Q: The target is ribonucleotide monophosphatase NagD: MSKLGFLIDMDGVIYKGNQLIPGADQFIARLHENDHPFLFLTNNSQRTQRDVAVRLQRMGIDAREDQIFTCAMATASFLSKQKPDGTAYVIGEGGLLQALHLNGYSIVDTDPDYVVVGEGRTVTAEALDAATRMILAGAKLIATNLDPNCPTASGTRPGCGATVAFLEMATGKKASSMGKPSPVMMRAARKQLGLTTSETVMIGDTMETDIIGGVQMGYHTALALSGGTQLTDLDNYAFGPDLVVESVAELADPSCNLETLFGLPEEELSPAEEPSPARHRGIRRQVQLAHK

The starting minibinder is: SEEEIKKELEKIMKRFRKLYKESRFYPDNNLPPTSEFLSDIKEFKQLFTDFKFKVKQSNLPNEDSYFEQIEDVEDFLVMV

Predicted structure:
Amino acid sequence: MSKLGFLIDMDGVIYKGNQLIPGADQFIARLHENDHPFLFLTNNSQRTQRDVAVRLQRMGIDAREDQIFTCAMATASFLSKQKPDGTAYVIGEGGLLQALHLNGYSIVDTDPDYVVVGEGRTVTAEALDAATRMILAGAKLIATNLDPNCPTASGTRPGCGATVAFLEMATGKKASSMGKPSPVMMRAARKQLGLTTSETVMIGDTMETDIIGGVQMGYHTALALSGGTQLTDLDNYAFGPDLVVESVAELADPSCNLETLFGLPEEELSPAEEPSPARHRGIRRQVQLAHK
Amino acid sequence: SEEEIKKELEKIMKRFRKLYKESRFYPDNNLPPTSEFLSDIKEFKQLFTDFKFKVKQSNLPNEDSYFEQIEDVEDFLVMV
């Protein structure tokens, strides 16, 4: 009952490109063996849970479809609570359409409550024209995420955030974004696992999405240095993770008690002991966002 | 201290209720929000962010209760 549950970013934590980060499979296997609830989080609204799970399985990660949590799922759940039985015009693909349908939303071509923008490879001028008119007529602009671009094998292409920026410019209206670090995504993922705030750990590689998303929600936070953030980058932030690891392989060690590492209050150590390296690495920065 | 956190929560919730009511005034009357209201929202977003950091930094035994009490504020601020 007091076991920790984990919200786990994938890129830079579990894999990088098409390559498994060494020890990530062992960490996930440990979570299964010890019955820790967990979800893999993604700001990609294009892929279904099945597609993501299959990709992880091909890399040797024991992941089920129901352990994948997408920003599309978070978006659909949030909108259904804001306006039950509402309507949406969608610029996006199957993962977003499925999530909205499962949450009782009607996809419409006229007079929607919301214009919802997700990731997709085909955005037509006709769709952008229609969305512009709908937003100007009062529909609220919703973004599943604001990633500006998407790397592909053939180079970088515009992402969901670029489409949203187009619509914001055309209408003068601001989008509400649902993916990490939004409380919408972070809270929905925790609640899907049935966890309290203090039982929840966010593991990620990115300060501006993963770590701030967890810190703002009161979750325990772990930064993996295996992705896009280096230890020296932490000096640039008014907040910090509770724990810094070289990779999740350090969390795979069965002799390390995860609850002790994350969930216990700070213990009084014997006066002769030095601060632990994990504690030292997890020192939070003073909040720079406070007014002076 | 937890006493200070409780007082600050009361201020946050009072300000939230005022801003929530104001936010409904504009669409109910077919009016755009004023620049003053938008400035008030920006200021409140910062105050609210600072409050959440204070709660986490305080390591309160009832921390979960504080985060539960502010969920409506979070939802409101996502949409404005």
């Amino acid at each position: 009952m007091s076991k920790l549950g984990f919200l786990i970013d994938m890129d830079g934590v579990i894999y990088k490109g098409n390559q498994l980060i060494p020890g990530a499979d062992q960490f996930i296997a440990r979570l299964h063996e010890n019955d820790h609830p967990f979800l893999f989080l993604t700001n990609n609204s294009q892929r279904t849970q099945r597609d993501v799970a299959v990709r992880l399985q091909r890399m040797g990660i024991d992941a089920r479809e129901d352990q994948i949590f997408t920003c599309a799922m978070a978006t659909a759940s949030f909108l259904s609570k804001q306006k039950p039985d509402g309507t949406a015009y969608v610029i996006g693909e199957g993962g977003l359409l499925q999530a909205l349908h499962l949450n009782g939303y009607s996809i419409v071509d006229t007079d929607p409550d919301y214009v919802v923008v997700g990731e997709g490879r085909t955005v037509t001028a006709e769709a952008l024209d229609a969305a512009t008119r709908m937003i100007l007529a009062g529909a609220k602009l919703i973004a599943t995420n604001l990633d500006p671009n998407c790397p592909t094998a053939s180079g970088t292409r515009p992402g969901c955030g670029a489409t949203v920026a187009f619509l914001e410019m055309a209408t003068g209206k601001k989008a509400s974004s649902m993916g990490k670090p939004s409380p919408v995504m972070m809270r929905a993922a925790r609640k899907q696992l049935g966890l309290t705030t203090s039982e929840t750990v966010m593991i990620g590689d990115t300060m501006e999405t993963d770590i701030i998303g967890g810190v703002q929600m009161g979750y325990h936070t772990a930064l993996a240095l295996s992705g896009g953030t280096q230890l020296t980058d932490l000096d640039n932030y008014a907040f910090g993770p509770d724990l810094v690891v070289e990779s999740v392989a350090e969390l795979a060690d069965p002799s390390c008690n995860l609850e002790t590492l994350f969930g216990l209050p700070e213990e009084e150590l014997s006066p002769a002991e030095e601060p632990s390296p994990a504690r030292h690495r997890g020192i939070r920065r003073q909040v720079q966002l406070a007014h002076k | 201290s937890e006493e200070e956190i409780k007082k600050e929560l009361e201020k946050i919730m009072k300000r939230f209720r005022k801003l929530y009511k104001e936010s409904r005034f504009y669409p109910d009357n077919n009016l755009p929000p004023t620049s003053e209201f938008l400035s008030d929202i920006k200021e409140f977003k910062q105050l609210f962010t600072d409050f959440k950091f204070k709660v986490k930094q305080s390591n309160l035994p009832n921390e979960d209760s504080y985060f539960e009490q502010i969920e409506d504020v979070e939802d409101f601020l996502v949409m404005v």

All structures and binding outcomes here are computational estimates, and none has been measured.

For the first round, should I prioritize Met79Arg when choosing which binders to make?

A: No, deprioritize it; predicted binding falls sharply. Met79, on the binder's third helix, rests against target Phe78 and Ile142. With arginine, no reliable bound arrangement emerges, probably because a charged group suits this hydrophobic patch poorly.

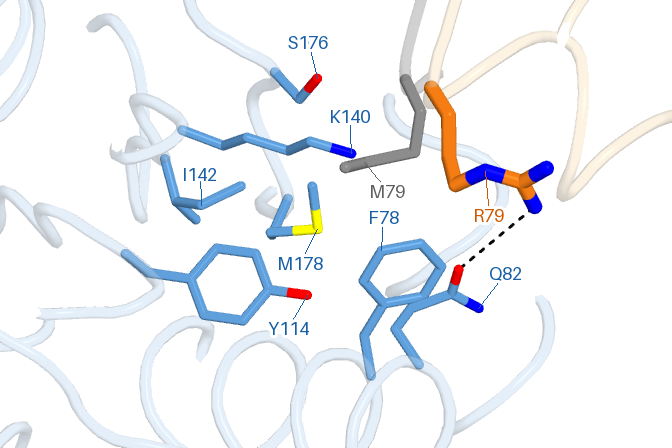
Met79Arg, with the old side chain gray, the new one orange and target residues, including Phe78 and Ile142, blue. Dashes in these pictures mark polar contacts in a single prediction; the description keeps to bonds found in a majority of the models.

Q: How would you rate Asp64Asn as a modification to the binder?

A: Harmful to binding, most likely, as predicted. Asp64, also on helix 3, hydrogen-bonds to target Thr196 and Ser198 and to the backbone of Thr197 and Ser198. The asparagine variant cannot be placed with confidence. Hydroxyls and backbone amides may favor a charged acceptor over a neutral amide.

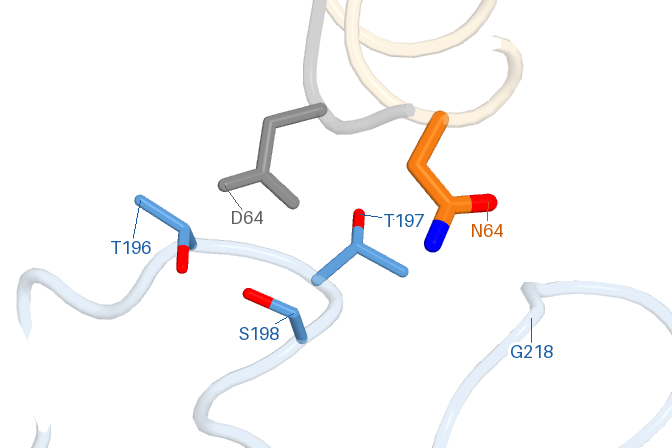
Asp64Asn beside target Thr196, Thr197 and Ser198.

Q: Does Asp75Leu hurt or help binding?

A: It is predicted to hurt. Asp75, on helix 3, lies against target Phe78 and forms a salt bridge with Arg187. Leucine cannot keep that charge pair, which may be why its binding mode is uncertain. The starting design remains the running best.

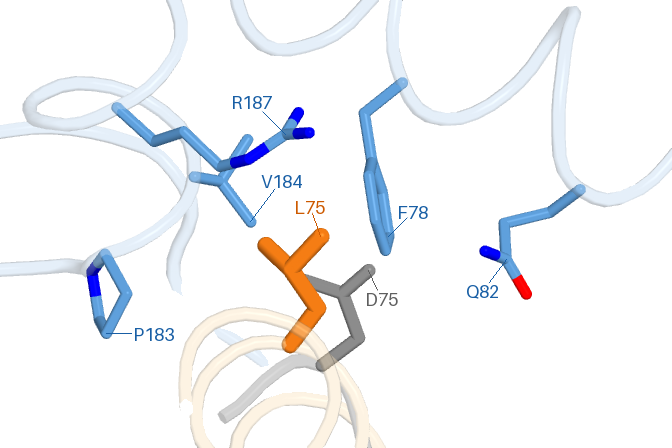
Asp75Leu with target Phe78 and Arg187.

Q: Does Phe48Leu reduce the binder's affinity?

A: No, it greatly raises predicted affinity, and this variant becomes the running best. Neither residue at this helix 2 position keeps steady contact with the target. Elsewhere, binder Asp64 gains a hydrogen bond to target Thr197, while binder Glu74 and Val78 lose contact with target Met217 and Pro183, respectively. These shifts don't explain so large a gain; the binder's helices may settle together differently.

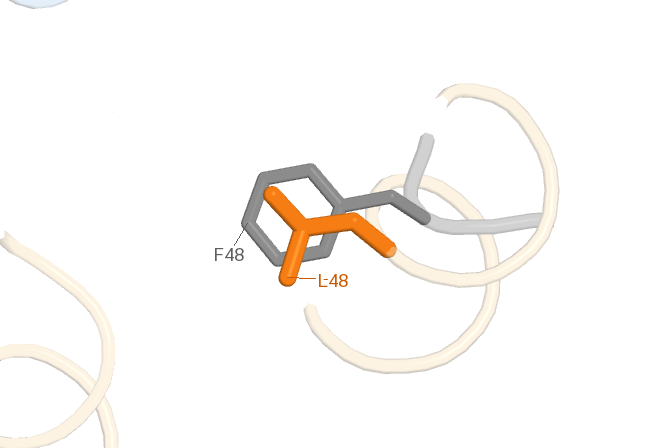
Phe48Leu, with no target residue near enough to draw.

Q: Is the variant combining Asp64Glu, Glu71Lys and Glu74Asn better, worse or a tie?

A: Much worse in the prediction, with no dependable bound structure. In the running best, Asp64 hydrogen-bonds to the target's Thr196 to Ser198 stretch. Further along helix 3, Glu71 pairs with target Arg190 and Lys191, and Glu74 with target Arg187. The substitutions lengthen the first acid, reverse the second's charge and neutralize the third. Repulsion at Lys71 is plausible, but no single change can be blamed.

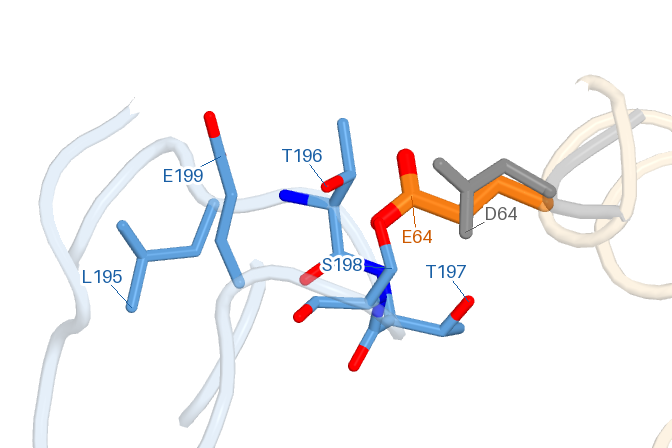
Asp64Glu near target Thr196, Thr197 and Ser198, with the variant laid onto the earlier design's pose.

Q: Does Gln57Asp compromise recognition of the target?

A: No, predicted recognition is essentially unaffected. Gln57, on helix 2, has no lasting target partner, and aspartate only grazes target Gln288. Binder Phe53 picks up contact with target Ile212, without evident benefit. The running best stays as it is.

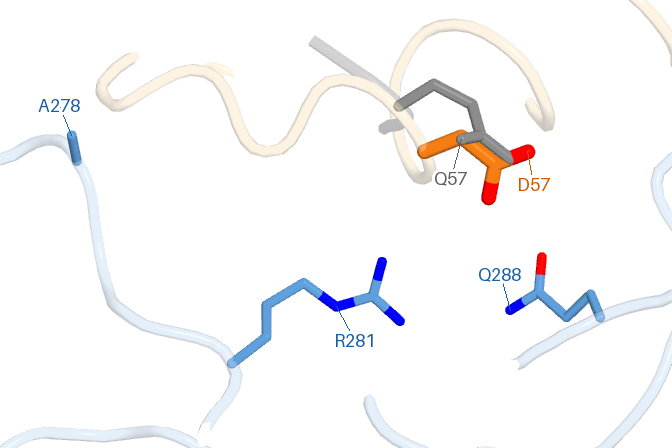
Gln57Asp with target Ala278, Arg281 and Gln288.

Q: Should I prioritize Glu71Leu?

A: No; expected binding drops steeply, and the complex can no longer be modelled with confidence. Binder Glu71 lies along target Arg187 and bridges to Arg190 and Lys191. Leucine offers these basic residues no opposite charge, which suggests that losing this acid is damaging even without a charge reversal.

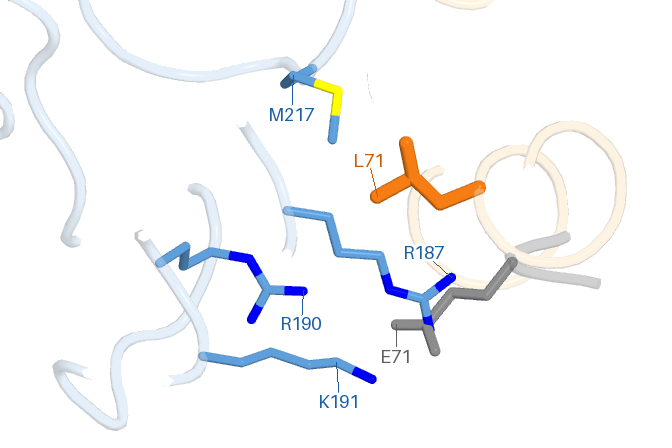
Glu71Leu among target Arg187, Arg190 and Lys191.

Q: How does Phe67Leu rate?

A: Very harmful, going by the prediction. Phe67, on helix 3, nestles against target Thr197, Met217 and Gly218, whereas the leucine variant finds no convincing placement. Leucine is hydrophobic too, so the ring's size and flat face probably matter.

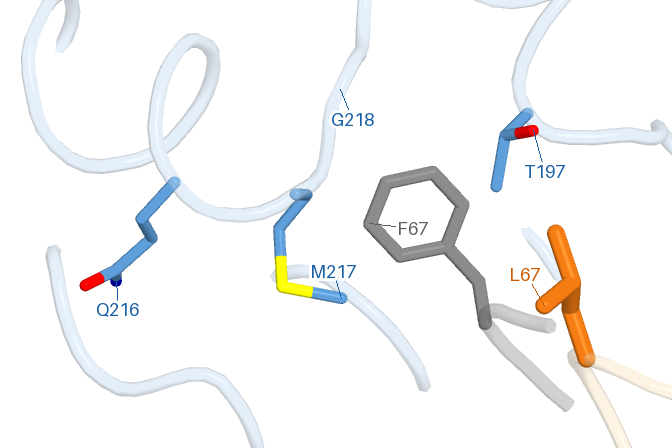
Phe67Leu beside target Thr197, Met217 and Gly218.

Q: Do Phe16Tyr, Pro27Glu and Gln57Asp together hurt or help?

A: They help predicted binding, and all three join Leu48 in the running best. On helix 1, position 16 has no steady target contact before or after, while Glu27 forms a salt bridge with target Lys140 where proline had no partner. Asp57 only brushes target Arg285, Leu289 and His291, and binder Val78 loses contact with target Phe78. The new bridge is a plausible contributor, especially as Gln57Asp alone is neutral, but this round doesn't isolate it.

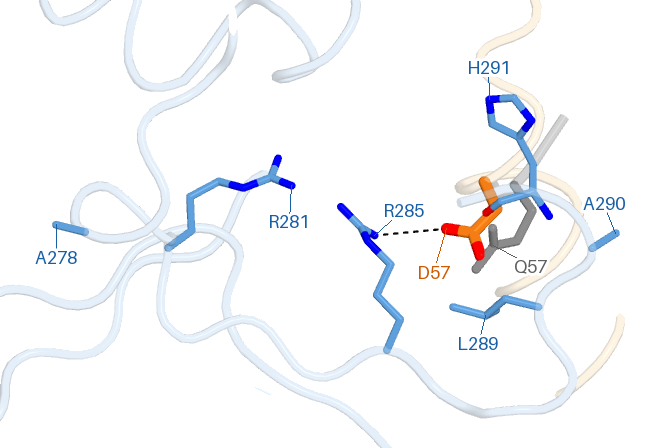
Gln57Asp with target Arg285, Leu289 and His291.

Q: Does Lys52Gln reduce affinity?

A: No, it raises computed affinity and is carried forward. On helix 2, both lysine and glutamine lean on target Gln216 and hydrogen-bond to its backbone. The gains are nearby: binder Thr49 hydrogen-bonds to target Gln216, binder Phe53 meets target Phe239, and binder Lys56 meets target Val215. A shorter, neutral side chain may let this helix sit more snugly.

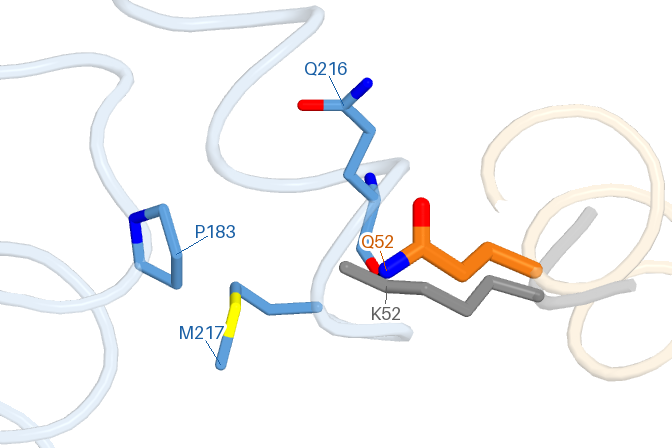
Lys52Gln near target Gln216 and Met217.

Q: Would you tag Glu27Trp as better, worse or a tie?

A: Worse, as modelled. Tryptophan lies against target Lys140 but gives up glutamate's salt bridge to it. Complementary charge appears more useful here than a large aromatic surface, and Glu27 stays.

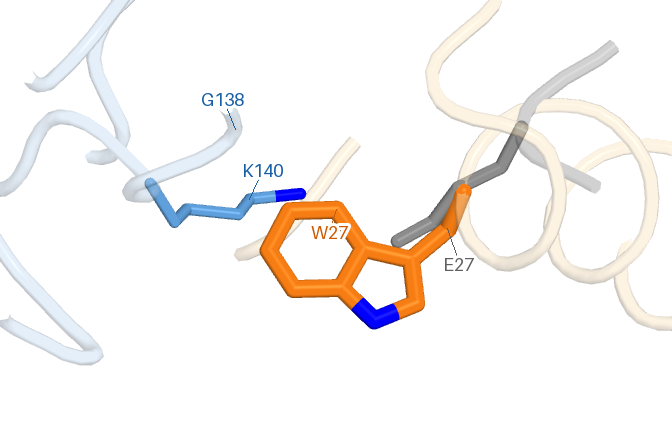
Glu27Trp with target Gly138 and Lys140.

Q: Does Glu74Gln compromise recognition?

A: No, computed recognition is about the same. Glutamine still touches target Pro183, adds contact with Met217, and replaces the salt bridge to Arg187 with a hydrogen bond, which seems an adequate exchange. Binder Phe53 gains target Ile212, while binder Thr49 and Val78 lose their links to target Gln216 and Pro183, respectively. The running best keeps Glu74.

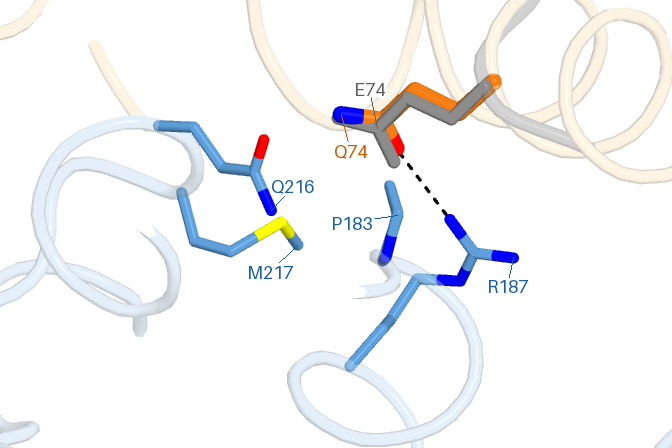
Glu74Gln beside target Pro183, Arg187 and Met217.

Q: Is Met79Phe a substitution to prioritize?

A: No, deprioritize it; predicted binding falls. Phenylalanine keeps methionine's contacts with target Phe78 and Ile142 and also reaches Gln82, Tyr114 and Lys140, so lost contacts aren't the explanation. Flexible methionine may fit this patch more comfortably than a rigid ring.

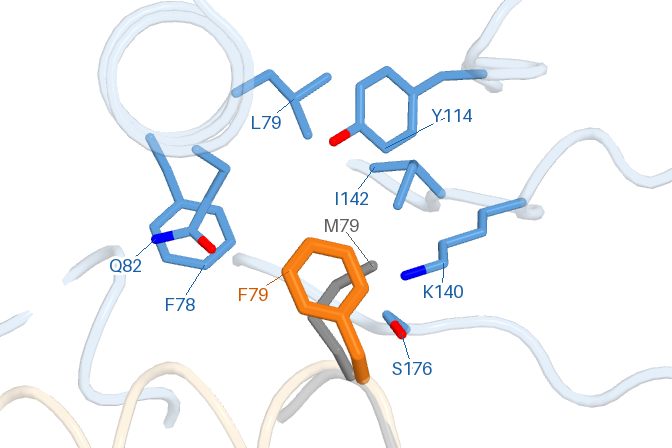
Met79Phe among target Phe78, Gln82, Tyr114, Lys140 and Ile142.

Q: How would you rate Lys11Asp, Thr34Ser and Glu74Gln together?

A: Most likely neutral for predicted binding, so none is kept. Binder positions 11, on helix 1, and 34, in a loop, make no persistent target contact in either form. Gln74 again stays against target Pro183 and trades the Arg187 salt bridge for a hydrogen bond, with the same shifts at binder Thr49, Phe53 and Val78.

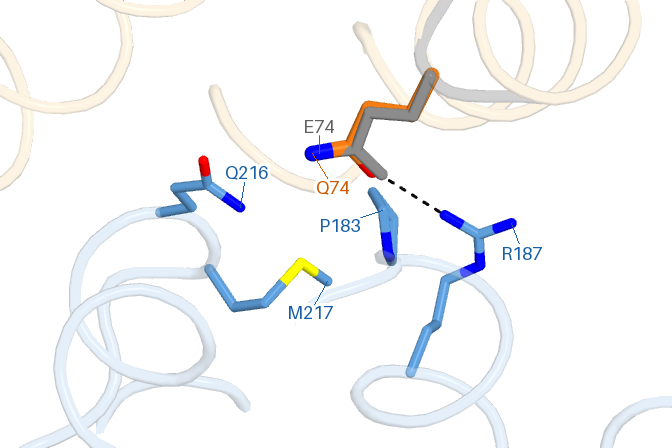
Glu74Gln with target Pro183 and Arg187.

Q: Does combining Lys56Arg, Glu63Met and Asp64Leu hurt or help?

A: It hurts modelled binding badly. Like lysine, Arg56 contacts target Val215 and Gly218 and pairs with Asp242; it also hydrogen-bonds to the Tyr219 backbone. Position 63, on helix 3, only skims the target either way. Leu64 touches target Thr196 but forfeits aspartate's hydrogen bonds, and binder Glu71 loses its bridge to target Arg190. Given Asp64Asn, position 64 is the likeliest cause, though this round cannot separate the three.

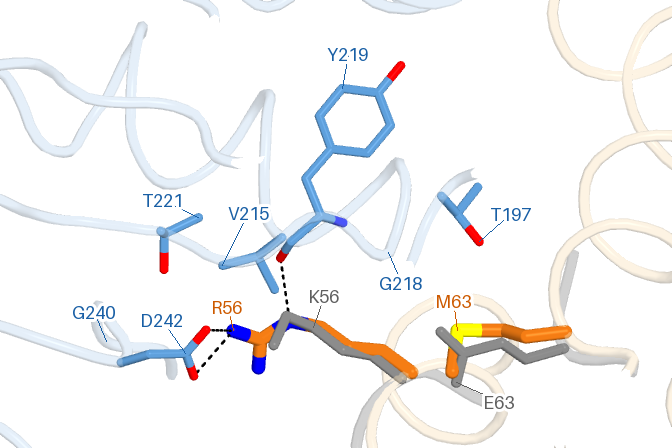
Lys56Arg and Glu63Met near target Thr197, Val215, Gly218, Tyr219 and Asp242.

Q: Which design is best overall?

A: The one carrying Phe16Tyr, Pro27Glu, Phe48Leu, Lys52Gln and Gln57Asp. It has a confidently modelled interface and is predicted to bind far better than the start.

Its sequence is: SEEEIKKELEKIMKRYRKLYKESRFYEDNNLPPTSEFLSDIKEFKQLLTDFQFKVKDSNLPNEDSYFEQIEDVEDFLVMV

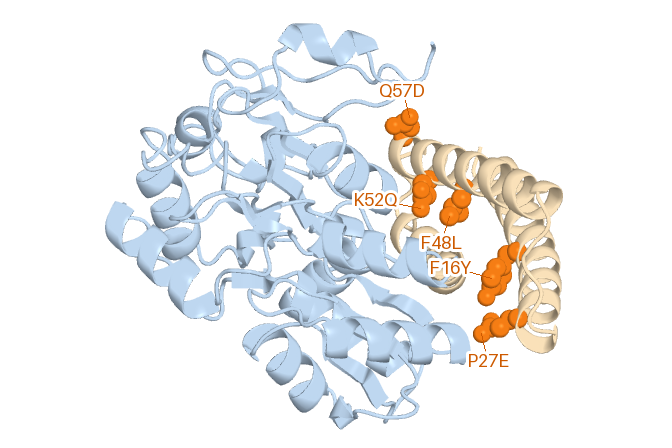
The final complex, with the target pale blue, the binder pale orange and side chains that differ from the start as orange spheres.

Q: What does this target want from a binder?

A: The predictions favor a third helix that mixes acids with well-fitted hydrophobic groups. Asp64 hydrogen-bonds to the target's Thr196 to Ser198 stretch, Glu71 pairs with target Arg190 and Lys191, and Asp75 with target Lys81 and Arg187. Position 74 accepts glutamate or glutamine. Phe67 supplies a ring against target Met217 and Gly218, and Met79 a flexible nonpolar chain against target Phe78 and Ile142. Binder Val78 adds nearby packing, though it is never varied.

On helix 2, the predictions favor leucine at 48, away from direct contact, and glutamine at 52, beside target Gln216. Binder Phe53 lies against target Val215 and Phe239, and binder Lys56 pairs with target Asp242. On helix 1, glutamate at 27 complements target Lys140.

They argue against replacing the acids at 64, 71 and 75, shrinking Phe67 to leucine, or putting arginine or phenylalanine at 79 or tryptophan at 27.